# How a nanobody meets a fatty acid degradation enzyme: reading an interface edit by edit

## The surface under the binder

The surface covered by this binder has three parts: a loop carrying an acidic side chain, a helix lined with greasy and aromatic ones, and the edge of a strand. It belongs to a fatty acid degradation enzyme from Succinimonas, and the sequence shown may be one domain of it. The binder is a nanobody, a single antibody domain that makes contact mostly through three loops, CDR1 to CDR3.

Target sequence: MKKFPDILKTVKSSRELKLILNIGKDLAWFEGHFPEMAILPGMVAVFWTEEYLRIYFAPNAAIKSVDNVRFMHPIFPDSVVELDIAISPETKTLHFKFCDPDSPDIWIYSSGVLRVV
Starting nanobody sequence: QVQLQESGGGLEQAGDSLRLSCAASGLTLSSYYIGWFRQAPGKEREFVAYISAGGGATYYTNSVKGRFTISRDNAKNTVYLQMNSLKPEDTAVYYCAREVQVPDDGGYQLTFYWGQGTQVTVSS

Folding the sequences together gives this model.
């Protein structure tokens, strides 16, 4: 059973990453959440951000806390979304934003500032 | 009245195993994603493990991968954390939590209902 979305496009610089993701209905994270309306769980946004932090920037990094994460709109199955990640190694922080790739500053699904170790 | 109650903590030696339990009264845990978090003295509460409502998906912080296993028994309305190969750095109060995530167009902070915690102490 699939735990990560398909990556449709990657744009990376030294400190920034933009991913265009296909959030397939076959993801294990939709199972049971919720029976009446499938939506992506909030913590899954953090889990994916942590994995991409490791893959693209810092293989040994981990997210320290999740206290500064906000959700504005639900992510439904079969959505195409953008994930923007910006790292600041000097402050040991990471900013992430899940957004509509066609309106990235207007339609935001979730965002947060995470502490990294 | 809804409560999450952790149990199974204790004093262990490095290399030992321990299983924590998270039981609920007043709600059916099989409808919720459940996480384990831990807090060492003077430190922030950190994520440990997470399990989907159906149990088909799990996620672990890197420092516990291969040593800890989260599981659920929906017939007993209980979530477990099996901790193997314990290390002194695993010493902490362990909390179970359910994510509060009803969809809302107005937005919300990521929040949890927390249990009361169970102390795990691992001596070298």
């Amino acid at each position: 059973m699939k735990k990560f979305p398909d990556i449709l496009k990657t744009v990376k610089s030294s400190r920034e990453l933009k991913l265009i993701l296909n959030i397939g209905k076959d993801l294990a994270w939709f199972e049971g959440h919720f029976p009446e309306m499938a939506i992506l769980p909030g913590m899954v946004a953090v889990f994916w951000t942590e994995e991409y932090l490791r893959i693209y920037f810092a293989p040994n990094a981990a997210i320290k806390s999740v206290d500064n994460v906000r959700f504005m709109h639900p992510i439904f199955p079969d959505s195409v979304v953008e994930l923007d990640i910006a790292i600041s190694p000097e402050t040991k922080t990471l900013h992430f934003k899940f957004c509509d790739p066609d309106s990235p500053d207007i339609w935001i699904y979730s965002s947060g500032v995470l502490r990294v170790v | 009245q809804v409560q999450l109650q952790e149990s199974g903590g204790g004093l262990e030696q490095a290399g030992d195993s321990l299983r924590l339990s998270c039981a609920a009264s007043g709600l059916t845990l099989s409808s919720y994603y459940i996480g384990w978090f831990r807090q060492a003295p003077g430190k922030e509460r950190e994520f440990v493990a997470y399990i989907s409502a159906g149990g088909g998906a799990t996620y672990y912080t890197n420092s516990v991968k291969g040593r800890f296993t989260i599981s659920r028994d929906n017939a007993k309305n209980t979530v477990y954390l099996q901790m193997n190969s314990l290390k002194p750095e695993d010493t902490a109060v362990y909390y179970c939590a359910r994510e509060v995530q009803v969809p809302d167009d107005g937005g919300y902070q990521l929040t949890f209902y927390w249990g009361q915690g169970t102390q795990v102490t691992v001596s070298s």

Residues are numbered sequentially along each chain, not by an antibody scheme. Every structure and ranking here is a model's prediction, and none has been tested in the laboratory.

In the starting model, the binder's Y33 (CDR1) and A57 and Y59 (CDR2) packed on the target's W29. Y50 and the framework residue F47 covered the target's M43 and F47. In CDR3, the side chain of E99 hydrogen-bonded to the backbone of G42 and M43, while Y108 and L110 paired backbone to backbone with the strand at F71 and V69. In the framework, E44 formed a salt bridge with the target's R115.

Each design below was made from the reference, the best design so far. One that came out ahead became the new reference; one that came out behind was dropped.

## The center of CDR2

The first design carried one edit, Y59F, and came out behind the reference in the prediction. Y59 had packed on the target's W29 and F47 and hydrogen-bonded to E50. The model gave F59 no reliable placement, so its new contacts are unknown. Phenylalanine keeps the aromatic ring but lacks the hydroxyl, so the lost hydrogen bond is the likely reason.

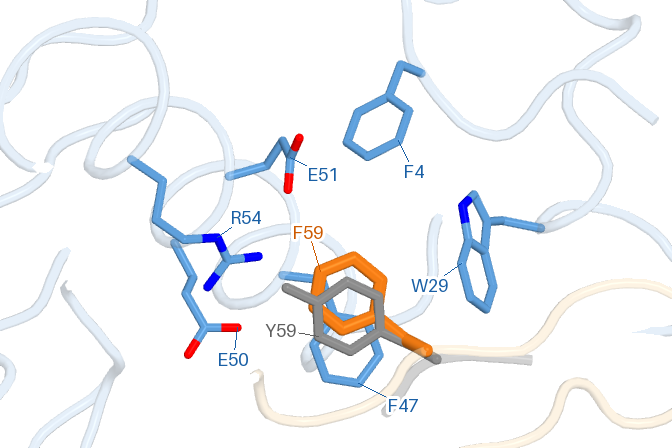
Y59F in CDR2, with the old side chain in gray, the new one in orange and the target's F4, W29, F47, E50, E51 and R54 in blue. In every panel, a dashed line is a polar contact in that particular model; only those that persist from model to model count as bonds in the text.

Next came Y50K with A57S, and this pair also came out behind. Y50 had lain against the target's M43 and F47, and A57 against A28 and W29. Neither new side chain was placed with confidence. A charged lysine probably suited the greasy patch under Y50 poorly, though the pair cannot be separated.

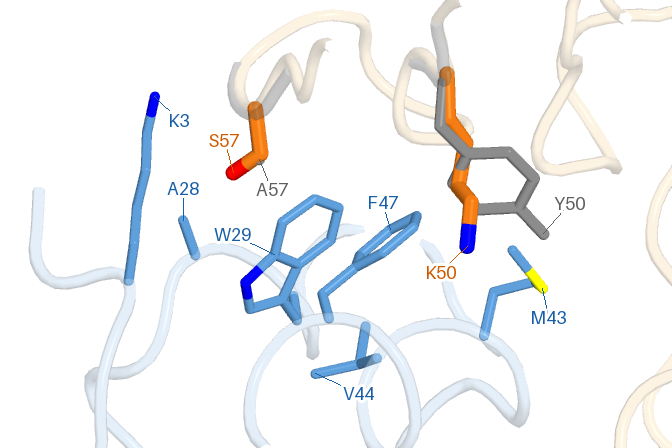
Y50K and A57S laid onto the earlier design's pose, near the target's K3, A28, W29, M43, V44 and F47.

## CDR1 and the tip of CDR3

The next design combined S31R in CDR1 with Q109R in CDR3. It came out ahead in the prediction and became the reference. R31 found no lasting partner on the target, and R109 only grazed D67, V69 and R70. The new hydrogen bonds lay elsewhere: from the side chain of S52 to E31, from the backbone of G56 to E31, and from the backbone of D104 to R70. Added positive charge near D67 may have helped, but the contacts do not settle the reason or divide the credit.

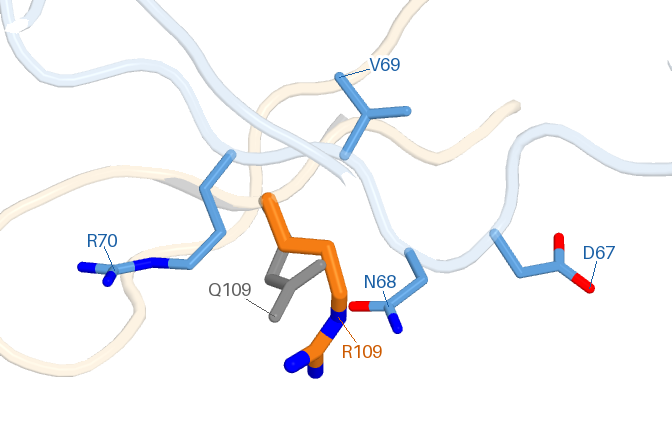
Q109R in CDR3, near the target's D67, N68, V69 and R70.

Three edits followed together, Y50H, Y59I and G107N, and the prediction placed the design behind. I59 still packed on the target's W29 and F47 but lost the hydrogen bonds Y59 had made to E50 and R54. H50 kept M43 and let go of F47, while N107 made no steady contact. The whole pose shifted: R31 gained a salt bridge with E36, but Y33 lost its hydrogen bonds to the backbone of W29 and E31, and S52 lost its own to E31. Isoleucine cannot replace tyrosine's hydrogen bonds, a probable part of the cost, though three edits share the result.

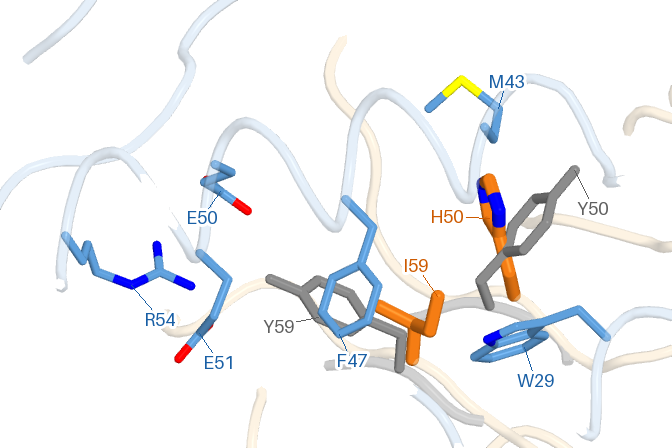
Y59I and Y50H in CDR2, near the target's W29, M43, F47, E50, E51 and R54.

## The CDR2 turn and the end of CDR3

A single edit, A53K, came out ahead and was carried forward. A53 had only grazed the target's G32; K53 lightly touched both E31 and G32. Around it, S52 now packed on W29 and E99 on P41, while Y33 lost its hydrogen bond to the backbone of E31 and its packing on H33. The likeliest benefit is a positive charge placed near the negative E31.

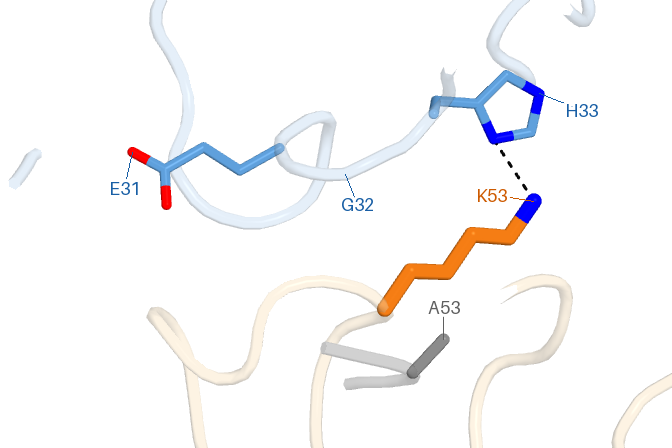
A53K in CDR2, near the target's E31, G32 and H33.

L110I, also alone, fell behind the reference in the prediction. L110 had packed on the target's G42, M43 and F71; I110 kept G42 and F71 but not M43. The two side chains are equally greasy and equally large, so the difference probably lies in shape, with isoleucine branching closer to the backbone.

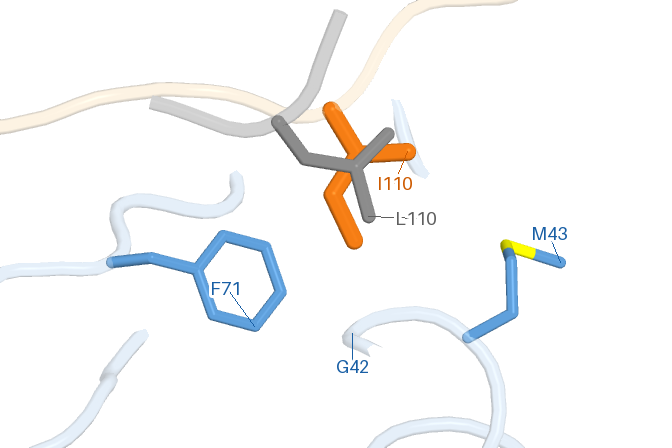
L110I in CDR3, near the target's G42, M43 and F71.

The same edit returned alongside Y59H and Y108F, and this design came out far behind. Here I110 did keep M43, so loss of that contact cannot be the explanation. F108 held its backbone pairing with F71 and also packed on M72. H59 still lay on W29 and F47 but lost its packing on E51 and the hydrogen bonds to E50 and E51. Those losses are the clearest candidate, though not an isolated one.

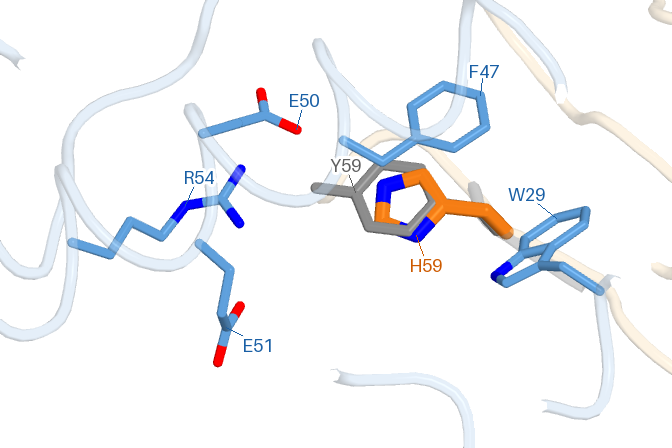
Y59H in CDR2, near the target's W29, F47, E50, E51 and R54.

## CDR2 between W29 and E31

R31W, K53Y and A57I were tried together, and the prediction put them far behind. W31, like R31 before it, had no steady contact. Y53 packed on the target's G32, and I57 reached M1 and K3 as well as A28 and W29. Meanwhile S52 lost its packing on W29, and Y59 its packing on E51. More contact at 57 thus did not bring a better design. K53's positive charge near E31 was also gone, which may have contributed.

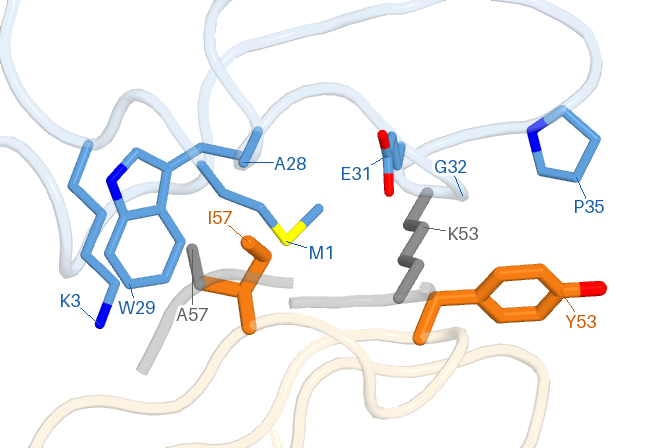
A57I and K53Y in CDR2, near the target's M1, K3, A28, W29, E31, G32 and P35.

A57R was then tested by itself and came out far behind. The small A57 had packed on the target's A28 and W29, whereas the model could not place R57 reliably. A long, charged side chain probably does not fit where a small, nonpolar one had sat.

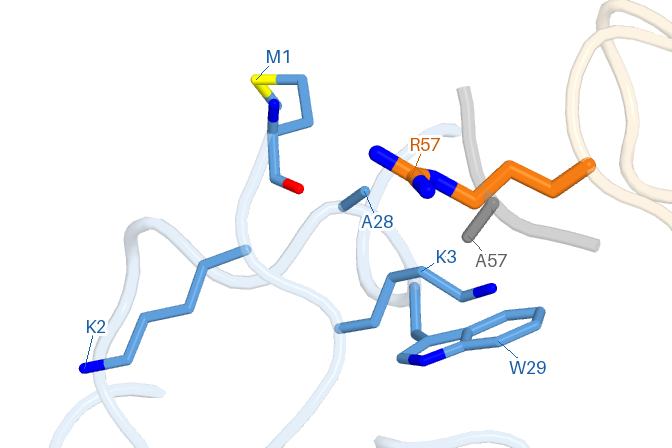
A57R in CDR2, near the target's M1, K2, K3, A28 and W29.

S52K and E99M, made together, also landed far behind. S52 had packed on the target's W29. E99 had packed on P41, with its side chain hydrogen-bonded to the backbone of G42 and M43. Neither replacement had a dependable position. Methionine's nonpolar side chain is a poor substitute for those hydrogen bonds, but S52K may have cost something too.

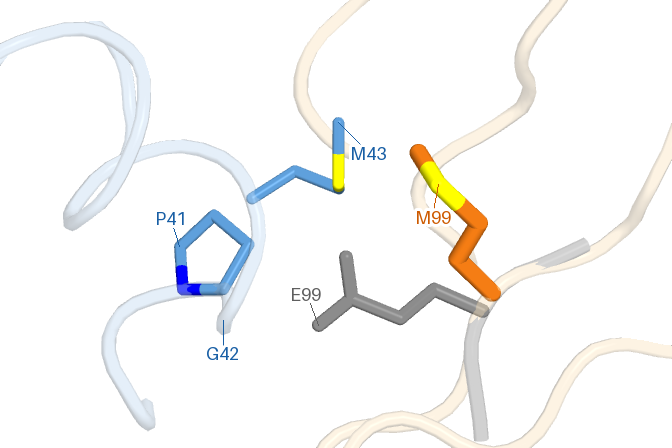
E99M in CDR3 laid onto the earlier design's pose, near the target's P41, G42 and M43.

The next design joined G54K and G56S in CDR2 with Q101G in CDR3. It came out ahead and became the reference. K54 packed on the target's E31 and H33, and its backbone hydrogen-bonded to E31. S56 packed on E31 and bonded to it through both backbone and side chain. K53 added a backbone hydrogen bond to the same glutamate, while G101 gave up Q101's light touches on L40, P41 and G42. A positive lysine and a polar serine suit an acidic partner, which may explain the gain, though the three edits were not separated.

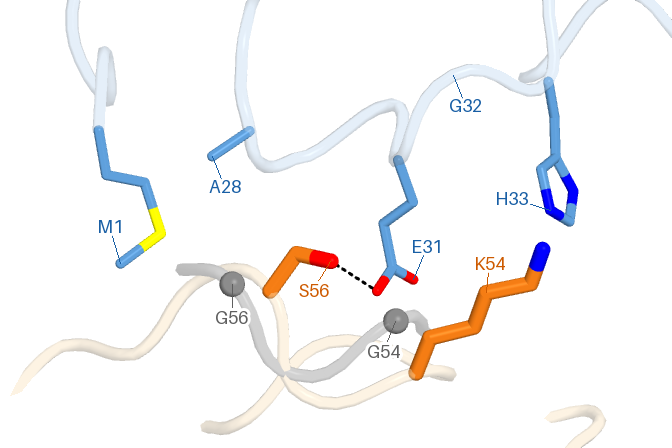
G56S and G54K in CDR2, near the target's M1, A28, E31, G32 and H33.

K53G with T58S came out far behind the new reference. S58 kept the backbone hydrogen bond to the target's K3. G53 lost contact with E31, and the backbone bonds from K54 and G55 to E31 disappeared as well, although Y33 regained a hydrogen bond to that residue's backbone. Losing the lysine's charge probably hurt, but T58S cannot be ruled out as a contributor.

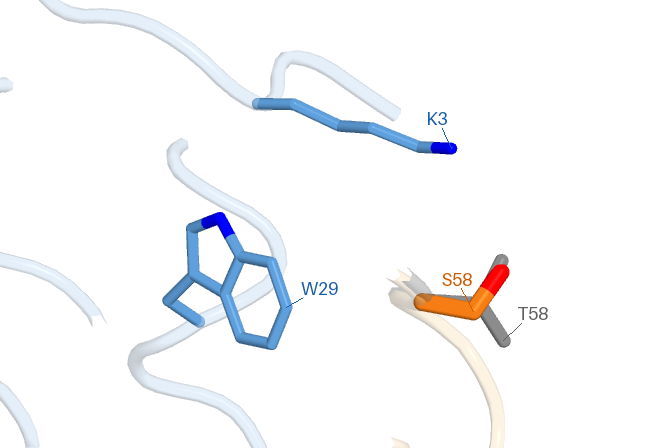
T58S in CDR2, near the target's K3 and W29.

## The E99 site and the outer edge of CDR2

S56F and E99Q were paired next, and the design finished far behind. F56 packed on the target's M1 and E31 and kept its backbone bond to E31, but not the side-chain one. Q99 merely brushed G42 and M43, where E99 had formed hydrogen bonds. Y33 also lost its packing on W29 and its hydrogen bond there. Glutamine is close to glutamate in size but uncharged, so E99's charge may matter; the pairing leaves this open.

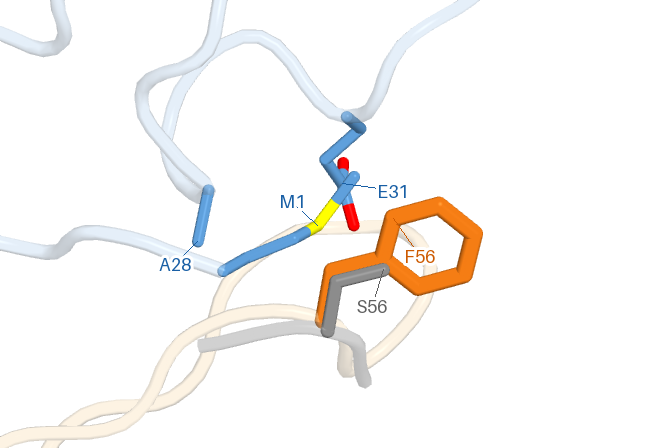
S56F in CDR2, near the target's M1, A28 and E31.

T58I together with E99K came out far behind too. T58 had made a backbone hydrogen bond to the target's K3, and E99 its usual bonds to G42 and M43. Neither new side chain was confidently positioned. Lysine reverses the charge at 99, a plausible but unisolated cause.

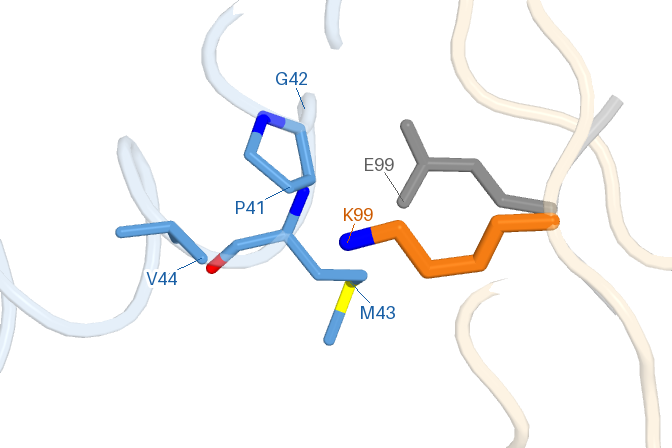
E99K in CDR3 laid onto the earlier design's pose, near the target's P41, G42, M43 and V44.

Another lone edit, A57M, was also far behind in the prediction. M57 packed on the target's A28 and W29, as A57 had, and on M1 and K3 besides, while S56 lost its packing on E31. Size is the likely problem, since the extra greasy contact brought no benefit.

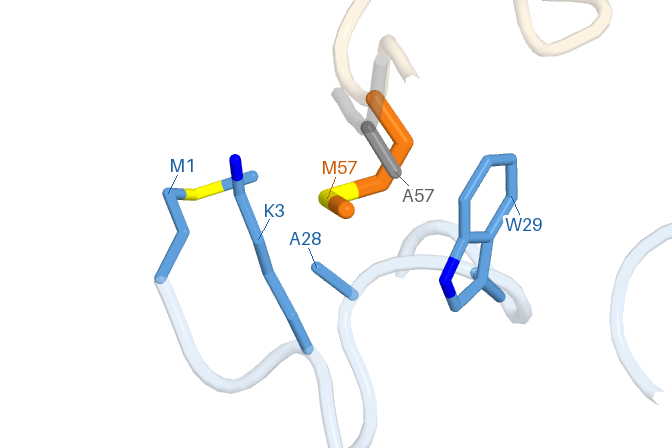
A57M in CDR2, near the target's M1, K3, A28 and W29.

S52H, tried alone, came out far behind as well. S52 had packed on the target's W29 and E31 and hydrogen-bonded to E31. H52 had no trustworthy placement. Histidine is much bulkier than serine, and probably too large for this spot.

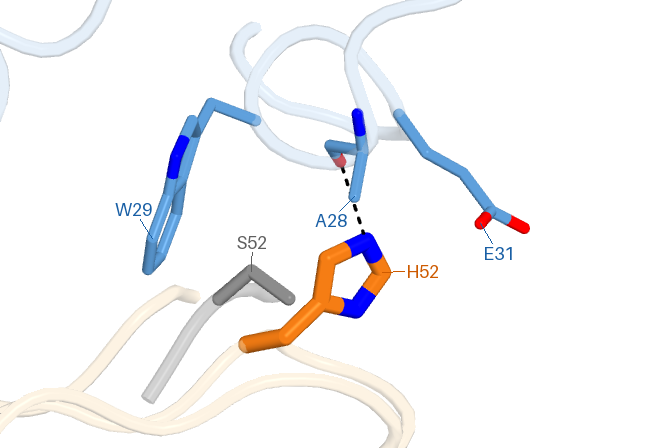
S52H in CDR2, near the target's A28, W29 and E31.

S56R, T58Y and R109E formed the next design, again far behind. R56 held on to E31 well, through its backbone, its side chain and its packing, so the contacts do not fault it. Y58 lost the backbone bond to K3 and only skimmed K3 and W29. E109 made the same light touches as R109, now with a negative charge near D67. Either change could have contributed.

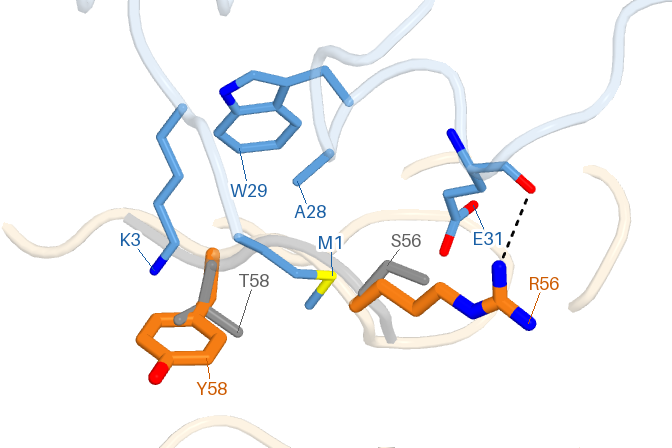
S56R and T58Y in CDR2, near the target's M1, K3, A28, W29 and E31.

K53G and K54G removed both lysines from the CDR2 turn, and the design came out behind. Both backbone hydrogen bonds to the target's E31 went, along with K54's packing on E31 and H33. S52 lost its contacts with W29 and E31. The loss of two positive charges beside an acidic residue fits the result.

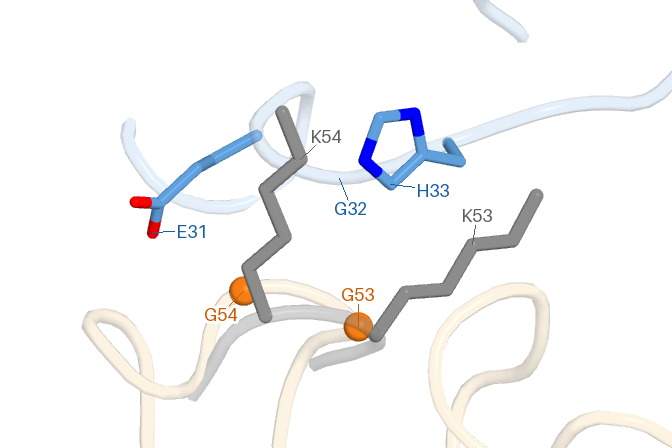
K54G and K53G in CDR2, near the target's E31, G32 and H33.

The overall best was therefore the design carrying S31R, A53K, G54K, G56S, Q101G and Q109R, which came out far ahead of the start in the prediction.

Final nanobody sequence: QVQLQESGGGLEQAGDSLRLSCAASGLTLSRYYIGWFRQAPGKEREFVAYISKKGSATYYTNSVKGRFTISRDNAKNTVYLQMNSLKPEDTAVYYCAREVGVPDDGGYRLTFYWGQGTQVTVSS

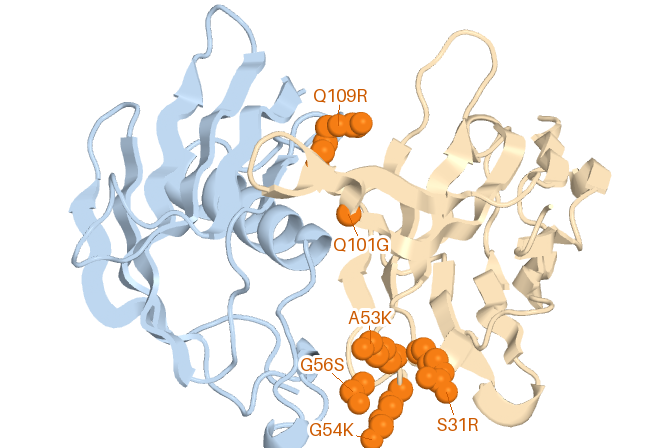
The whole final complex, with the target in pale blue, the binder in pale orange and the side chains that differ from the start as orange spheres.

## What this target wants from a binder

The predictions favor a CDR2 that surrounds the target's E31 with positive and polar groups. Lysine at 53 helped by itself; lysine at 54 and serine at 56 helped as part of a group. Designs that took lysine away from 53 came out behind, always with other edits present.

Beside W29, the predictions favor small side chains. Arginine and methionine at 57 each failed alone, even though methionine made more contacts, and histidine failed alone at 52. Y59 should stay: it pairs an aromatic ring with hydrogen bonds to the acidic E50 and E51, and removing only its hydroxyl set the design back. Y50 appears to suit the greasy patch of M43 and F47, though its replacements were never tested singly.

In CDR3, L110 was favored over isoleucine. E99 seems to be wanted for its hydrogen bonds to the backbone of G42 and M43; methionine, glutamine and lysine all came out far behind there, each time with a second edit. Arginine at 109 looks preferable to glutamate, again without an isolated test.

The broader lesson is to match charge at E31, keep hydrogen bonds that are already in place, and avoid bulk where a small residue fits. Added contact alone did not predict a better design.